Substitutions in a nanobody designed against a peroxiredoxin

The target is a peroxiredoxin from unclassified Candidatus Aminicenantes.

Target sequence: MAKKMVLALASSGVEKLTVGGIILSGAVAQDMEVKVFLLLGGAYAFRKDVADKIQDPGEAHYNKEELLNGFQRANVPYWLDYYKQAKELGNVTFLLCGTAGKIWISDKPEDFVDLVDEVCGIGEYISSIEEADFHIII

Starting nanobody (the binder), numbered sequentially along the chain: QVQLQESGGGLVQAGGSLRLSCAASGYTISDFLTGWYRQAPGKEREFVAAILLLGPAKYADSVKGRFTISRDNAKNTVYLQMNSLKPEDTAVYYCAAINLSRGKRTYWGQGTQVTVSS

All structures and binding changes described here are computational predictions, not experimental observations.

Step 1. The binder receives the changes P56E/I98V, and the predicted outcome is a decline in binding. In CDR2, P56 rests against target A29, whereas E56 only grazes S25, G26 and A29. In CDR3, the shorter V98 loses the contact that I98 makes with target E88. Binder L54 also trades target V76 and P77 for I22. Thinner nonpolar packing at either changed site could account for the decline. The starting design remains the parent sequence.

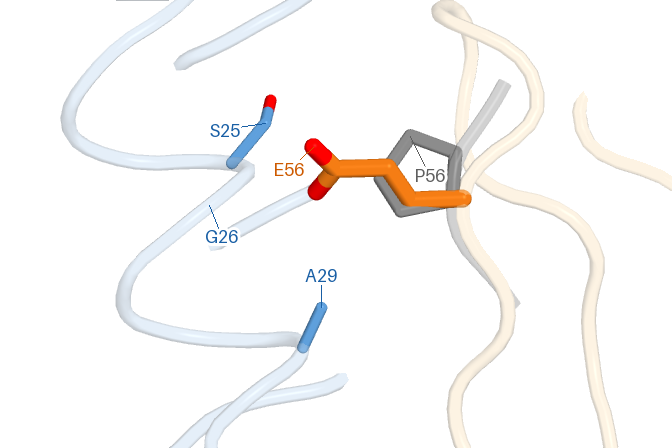
P56E beside target S25, G26 and A29, with the old side chain in gray, the new one in orange and target residues in blue. Throughout, dashed lines are the polar contacts of just the one model drawn; only those that persist from model to model count as bonds in the text.

Step 2. L33F/L52F is predicted to impair binding. In CDR1, F33 keeps the leucine's contact with target L89 and adds Q85 and E88. In CDR2, F52 gains target S25 and L89 but gives up A29. Binder A50 now meets target L89, while binder L53 stops packing against Q85 and K58 leaves V28. The rings may gain their contacts at the expense of their neighbors' fit. Neither is kept.

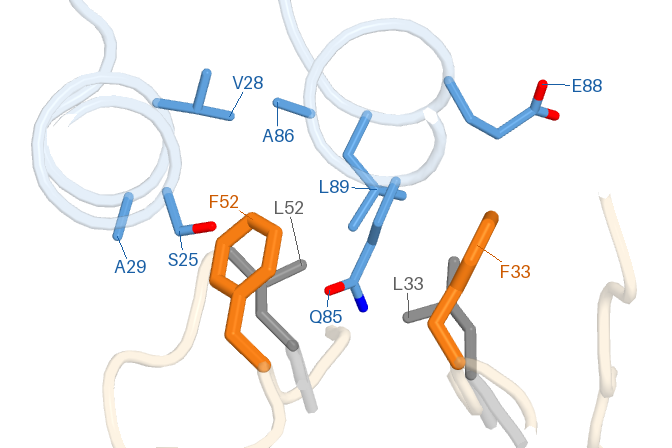
L52F and L33F with target S25, V28, A29, Q85, E88 and L89.

Step 3. L33I/L100F is annotated as enhancing predicted affinity. I33 retains target L89 and also reaches Q85. In CDR3, F100 preserves the backbone hydrogen bond to target K84 and the packing against K84 and Q85, and extends to E88. A flat ring plausibly suits the aliphatic stems of these polar helix residues, although the two changes cannot be credited separately. This variant becomes the parent sequence.

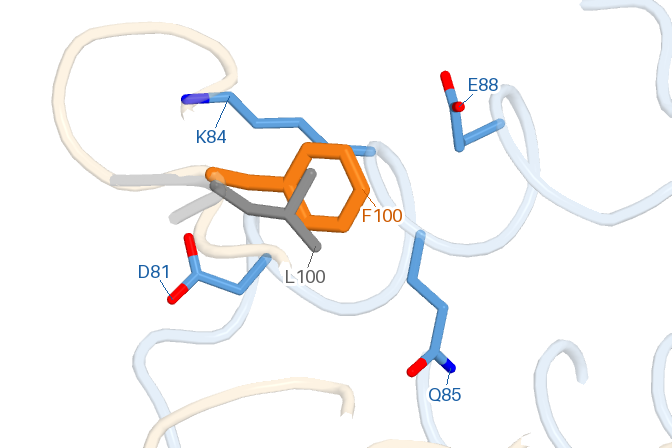
L100F with target D81, K84, Q85 and E88.

Step 4. With L54R/K58Y, the computed outcome is a large decline in binding. No reliable pose emerges, so only the parent's contacts can be interpreted. Binder L54 lies against target V76, P77 and Y82, a largely nonpolar patch that may resist a charge. Binder K58 packs against target V28, A29 and L89, hydrogen-bonds to the V28 backbone and forms a salt bridge with target D31, which tyrosine cannot reproduce. Both changes are dropped.

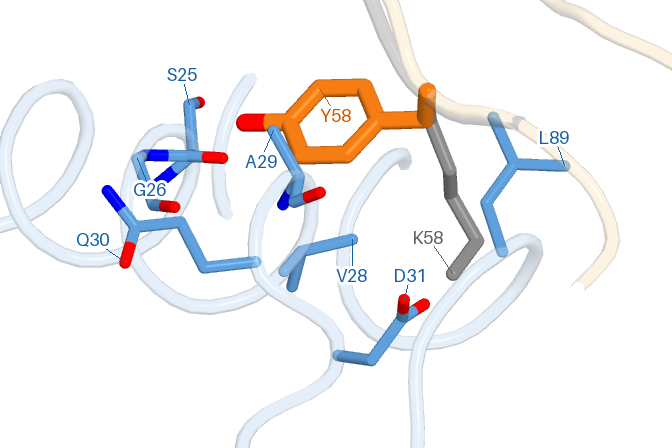
K58Y, with the variant laid onto the earlier design's pose, near target V28, A29, D31 and L89.

Step 5. L52T/F100N appears to impair predicted binding severely. The variant's placement on the target is uncertain. In the parent, L52 covers target A29 and Q85, and F100 lies along K84, Q85 and E88. Smaller, polar side chains at both sites probably remove too much packing surface from two loops at once. The parent sequence stands.

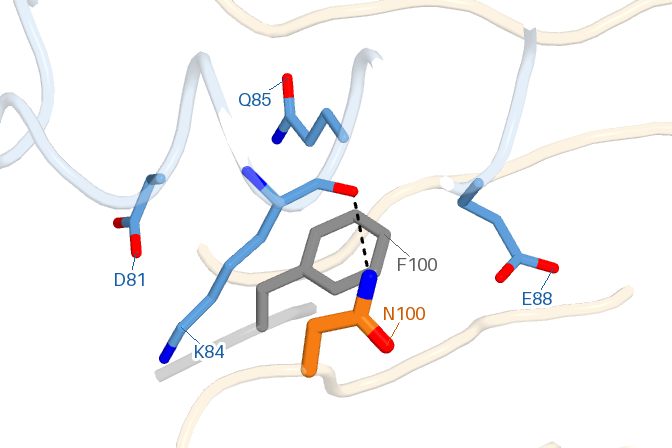
F100N with target D81, K84, Q85 and E88.

Step 6. F100W/G103F is annotated as strongly reducing predicted affinity. W100 makes the same contacts with target K84, Q85 and E88 as F100, and position 103 has no stable contact before or after. The contacts therefore leave the loss unexplained, though the added bulk might strain CDR3. The pair is discarded.

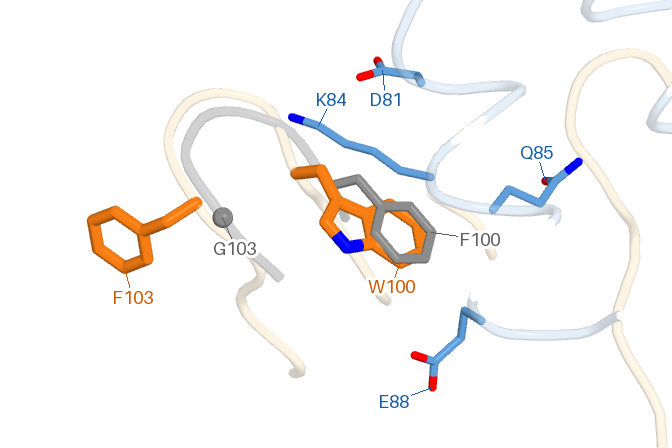
F100W and G103F with target D81, K84, Q85 and E88.

Step 7. The changes L54K/A57P are made in CDR2, and the modelled outcome is a large decline in binding. The binder adopts a different pose. Instead of covering target V76, P77 and Y82, position 54 now packs against Q30 and hydrogen-bonds to it and to the A29 backbone. P57 loses the alanine's faint contact with target A29. As in step 4, a long, positive side chain may be unwelcome on the original patch, but proline could also distort the loop. Neither change is retained.

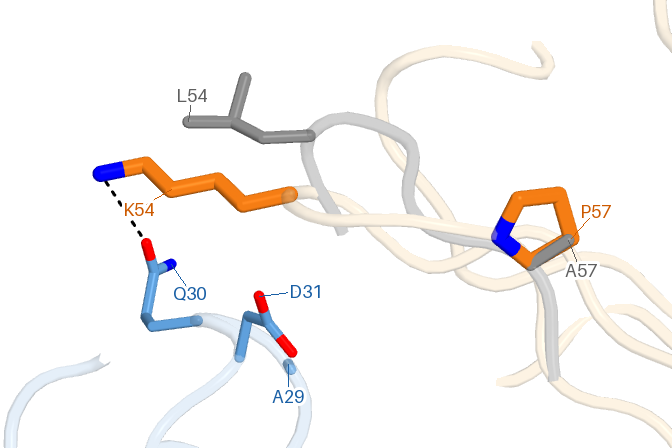
L54K and A57P, with the old binder laid onto the new pose, near target A29, Q30 and D31.

Step 8. L53H/K104Y is predicted to weaken binding greatly. In CDR2, H53 keeps target P77 and Y82 and the backbone hydrogen bond to Q85, but no longer packs against D81 or Q85. In CDR3, Y104 replaces the salt bridge to target E88 with a hydrogen bond. Binder I33, L52 and L54 also lose target L89, A29 and P77, respectively. Looser packing and the missing charge pair may both contribute. The parent sequence is unchanged.

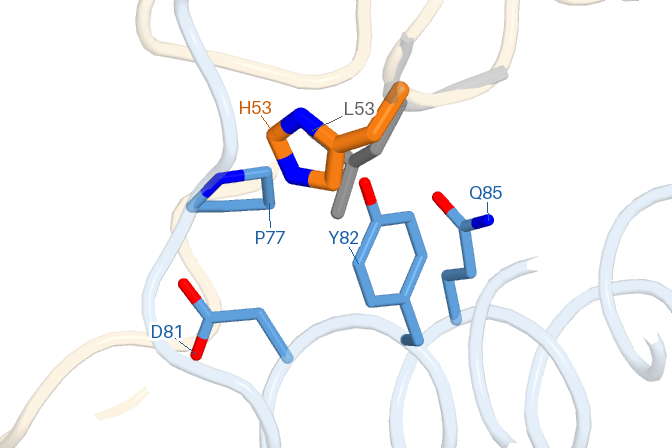
L53H with target P77, D81, Y82 and Q85.

Step 9. P56G/F100S is annotated as sharply reducing predicted affinity. The complex cannot be modelled with confidence. Glycine removes the rigid ring that sits on target S25 and A29, and serine is too small to span target K84, Q85 and E88. Together with step 5, this suggests that position 100 needs a sizeable nonpolar side chain, though neither step tests it alone. The variant is set aside.

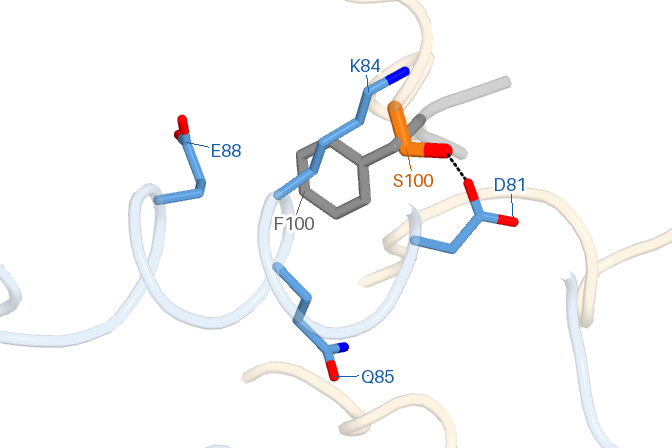
F100S with target D81, K84, Q85 and E88.

Step 10. The binder receives L54G/S101R, and the predicted outcome is an improvement in binding. G54 gives up the leucine's packing on target V76 and P77 and merely brushes Y82, while neighboring binder L53 gains a backbone hydrogen bond to target S25. Glycine may let CDR2 settle closer, which implies that L54 was dispensable. In CDR3, R101 lightly touches target Y78 as well as D81, which serine also grazed, and its charge may complement that aspartate. Both changes enter the parent sequence.

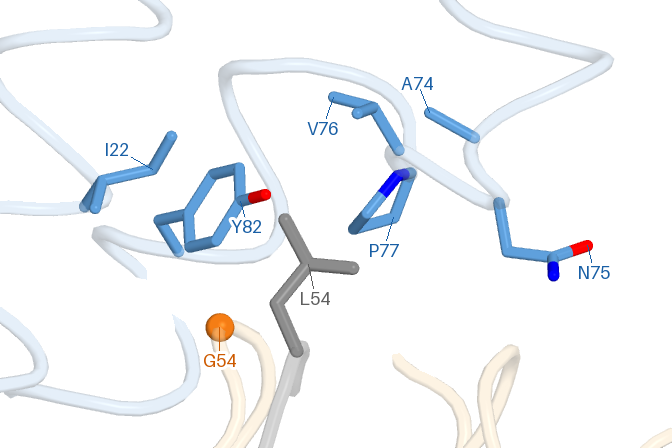
L54G with target I22, N75, V76, P77 and Y82.

Step 11. F100Y/K104H appears to impair binding in the prediction. Y100 keeps the phenylalanine's contacts and adds a hydrogen bond to target E88. H104 also hydrogen-bonds to E88, but loses the lysine's packing and salt bridge. As in step 8, hydrogen bonding may be a poor substitute for the charge pair, although a cost from the tyrosine cannot be excluded. Neither change is carried forward.

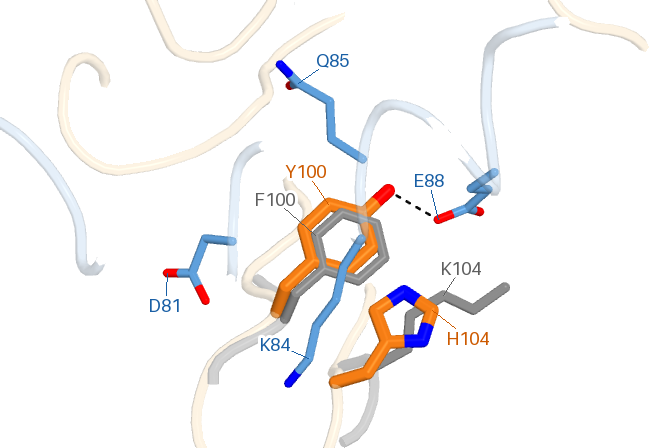
F100Y and K104H with target D81, K84, Q85 and E88.

Step 12. S30D/I33L is annotated as enhancing predicted affinity. In CDR1, D30 packs against target loop residue N75, which serine hardly reaches. L33, the starting residue, contacts target Q85 and L89 just as isoleucine does, and binder F100 gains target D81. These new contacts may explain the gain, and the reversion suggests that I33 was not essential to the improvement in step 3. This variant is the new parent sequence.

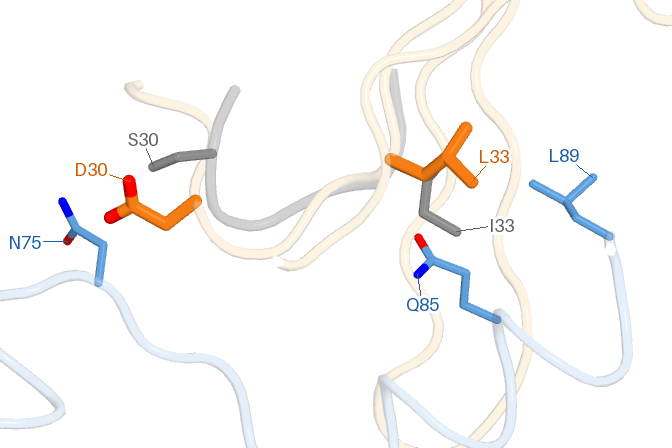
I33L and S30D with target N75, Q85 and L89.

Step 13. With the binder changes D31T/A57L, the computed outcome is an improvement in binding. T31 turns a marginal contact with target N75 into steady packing and removes a negative charge next to binder D30. L57, like the alanine before it, only skims target A29. The visible gain is in CDR1, but an indirect contribution from L57 remains possible. Both changes join the parent sequence.

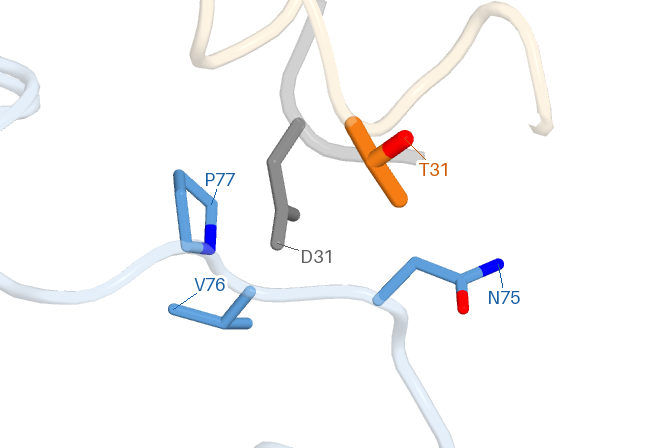
D31T with target N75, V76 and P77.

Step 14. T31V/G103N is predicted to have essentially no effect on binding. V31 packs against target N75 as threonine does, suggesting that shape matters more here than the hydroxyl group. N103 loses only the glycine's slight contact with target K84. The parent sequence is retained.

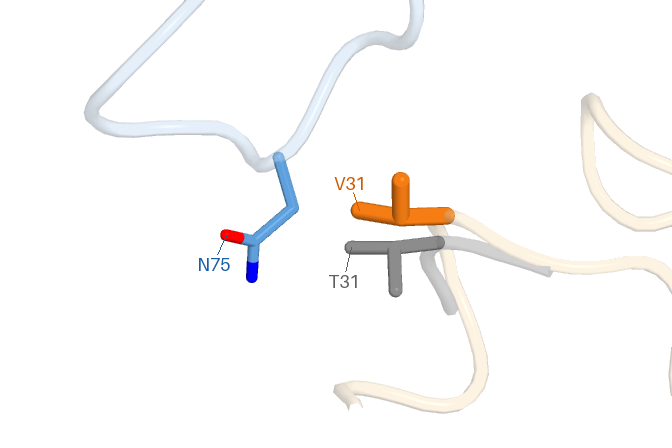
T31V beside target N75.

Step 15. L52Y/L53T is annotated as strongly reducing predicted affinity. Y52 keeps target V28, A29 and Q85 and adds L89. T53 gains a side-chain hydrogen bond to target Q85, but packs only against P77, losing its packing on D81, Y82 and Q85 and the backbone bond to S25. Binder P56 also leaves target A29, and K58 stops packing on V28 and A29. Threonine probably underfills its site, while tyrosine may push its neighbors away. Both are dropped.

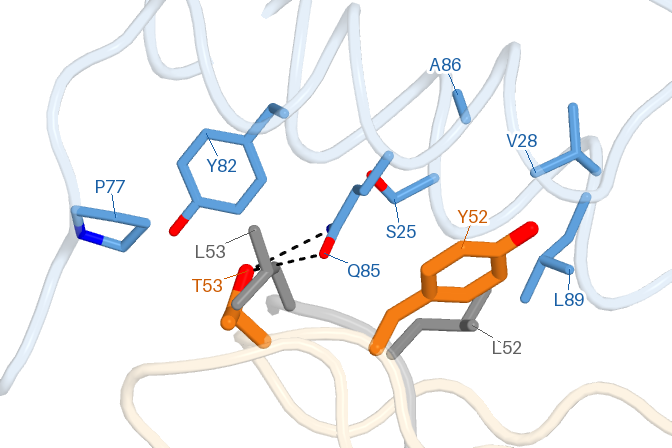
L52Y and L53T with target S25, V28, P77, Y82, Q85 and L89.

Step 16. The binder receives L52V/L53Y, and the predicted outcome is a large decline in binding. The shorter V52 keeps target Q85 but loses V28 and A29. Y53 retains the leucine's packing partners yet lacks the backbone bond to target S25, and binder P56 comes away from S25 and A29. CDR2 seems to lift off this helix, perhaps because one side chain is too small and the other too large. The parent sequence stands.

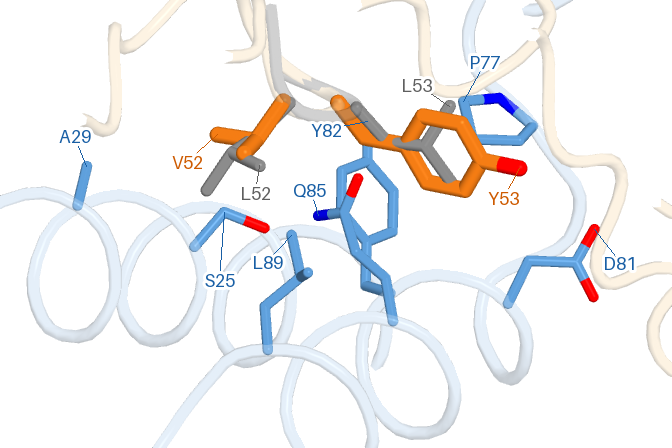
L53Y and L52V with target S25, A29, P77, D81, Y82, Q85 and L89.

Step 17. P56I/R102M is expected to impair binding. Proline covers target S25, G26 and A29, whereas I56 contacts only S25. Binder L52 also loses target V28 and A29, and T31 loses N75. In CDR3, M102 gives up a faint contact with target D52, while binder R101 forms a salt bridge with D81 but approaches the like-charged K84. As in steps 1 and 9, proline's compact ring may be hard to replace. Neither change is kept.

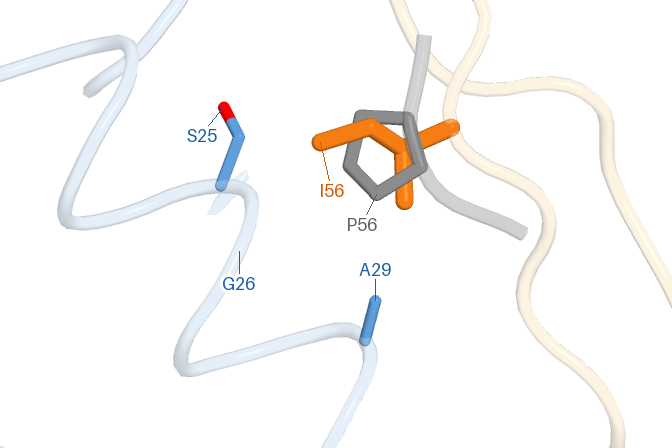
P56I with target S25, G26 and A29.

The best design is the one from step 13, which carries S30D/D31T/L54G/A57L/L100F/S101R relative to the start. It has a confidently modelled interface and is predicted to bind far better than the starting nanobody.

Final sequence: QVQLQESGGGLVQAGGSLRLSCAASGYTIDTFLTGWYRQAPGKEREFVAAILLGGPLKYADSVKGRFTISRDNAKNTVYLQMNSLKPEDTAVYYCAAINFRRGKRTYWGQGTQVTVSS

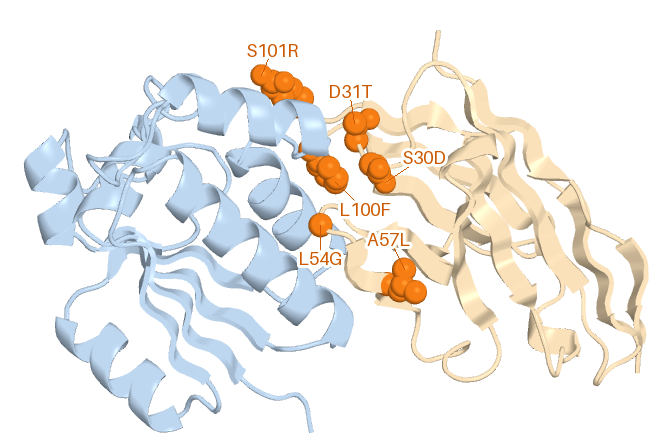
The whole final complex, with the target in pale blue, the binder in pale orange and the side chains that differ from the start as orange spheres.

Because every step pairs two changes, preferences at single positions are inferences. The predictions favor close nonpolar packing on the target's helical surfaces at S25–A29 and D81–L89. In CDR2, this means leucines at 52 and 53 and proline at 56, with the backbone of 53 hydrogen-bonded to target S25 and Q85. Glycine suits position 54. Binder L33 and framework F47 cover target L89, and in CDR3 phenylalanine at 100 lies along target D81, K84, Q85 and E88.

Around this core, the predictions favor positive side chains facing the target's acidic residues: binder K58 and framework K64 at target D31, K104 at E88, and R101 beside D81 and Y78. Target N75 is served by compact CDR1 side chains, with aspartate at 30 and threonine or valine at 31.

The predictions disfavor resizing the CDR2 leucines, replacing P56, placing a long positive side chain at 54 or a small polar one at 100, and trading the lysine salt bridges for neutral contacts. Added bulk or hydrogen bonds bring no predicted benefit in these variants when existing packing or charge pairs are lost.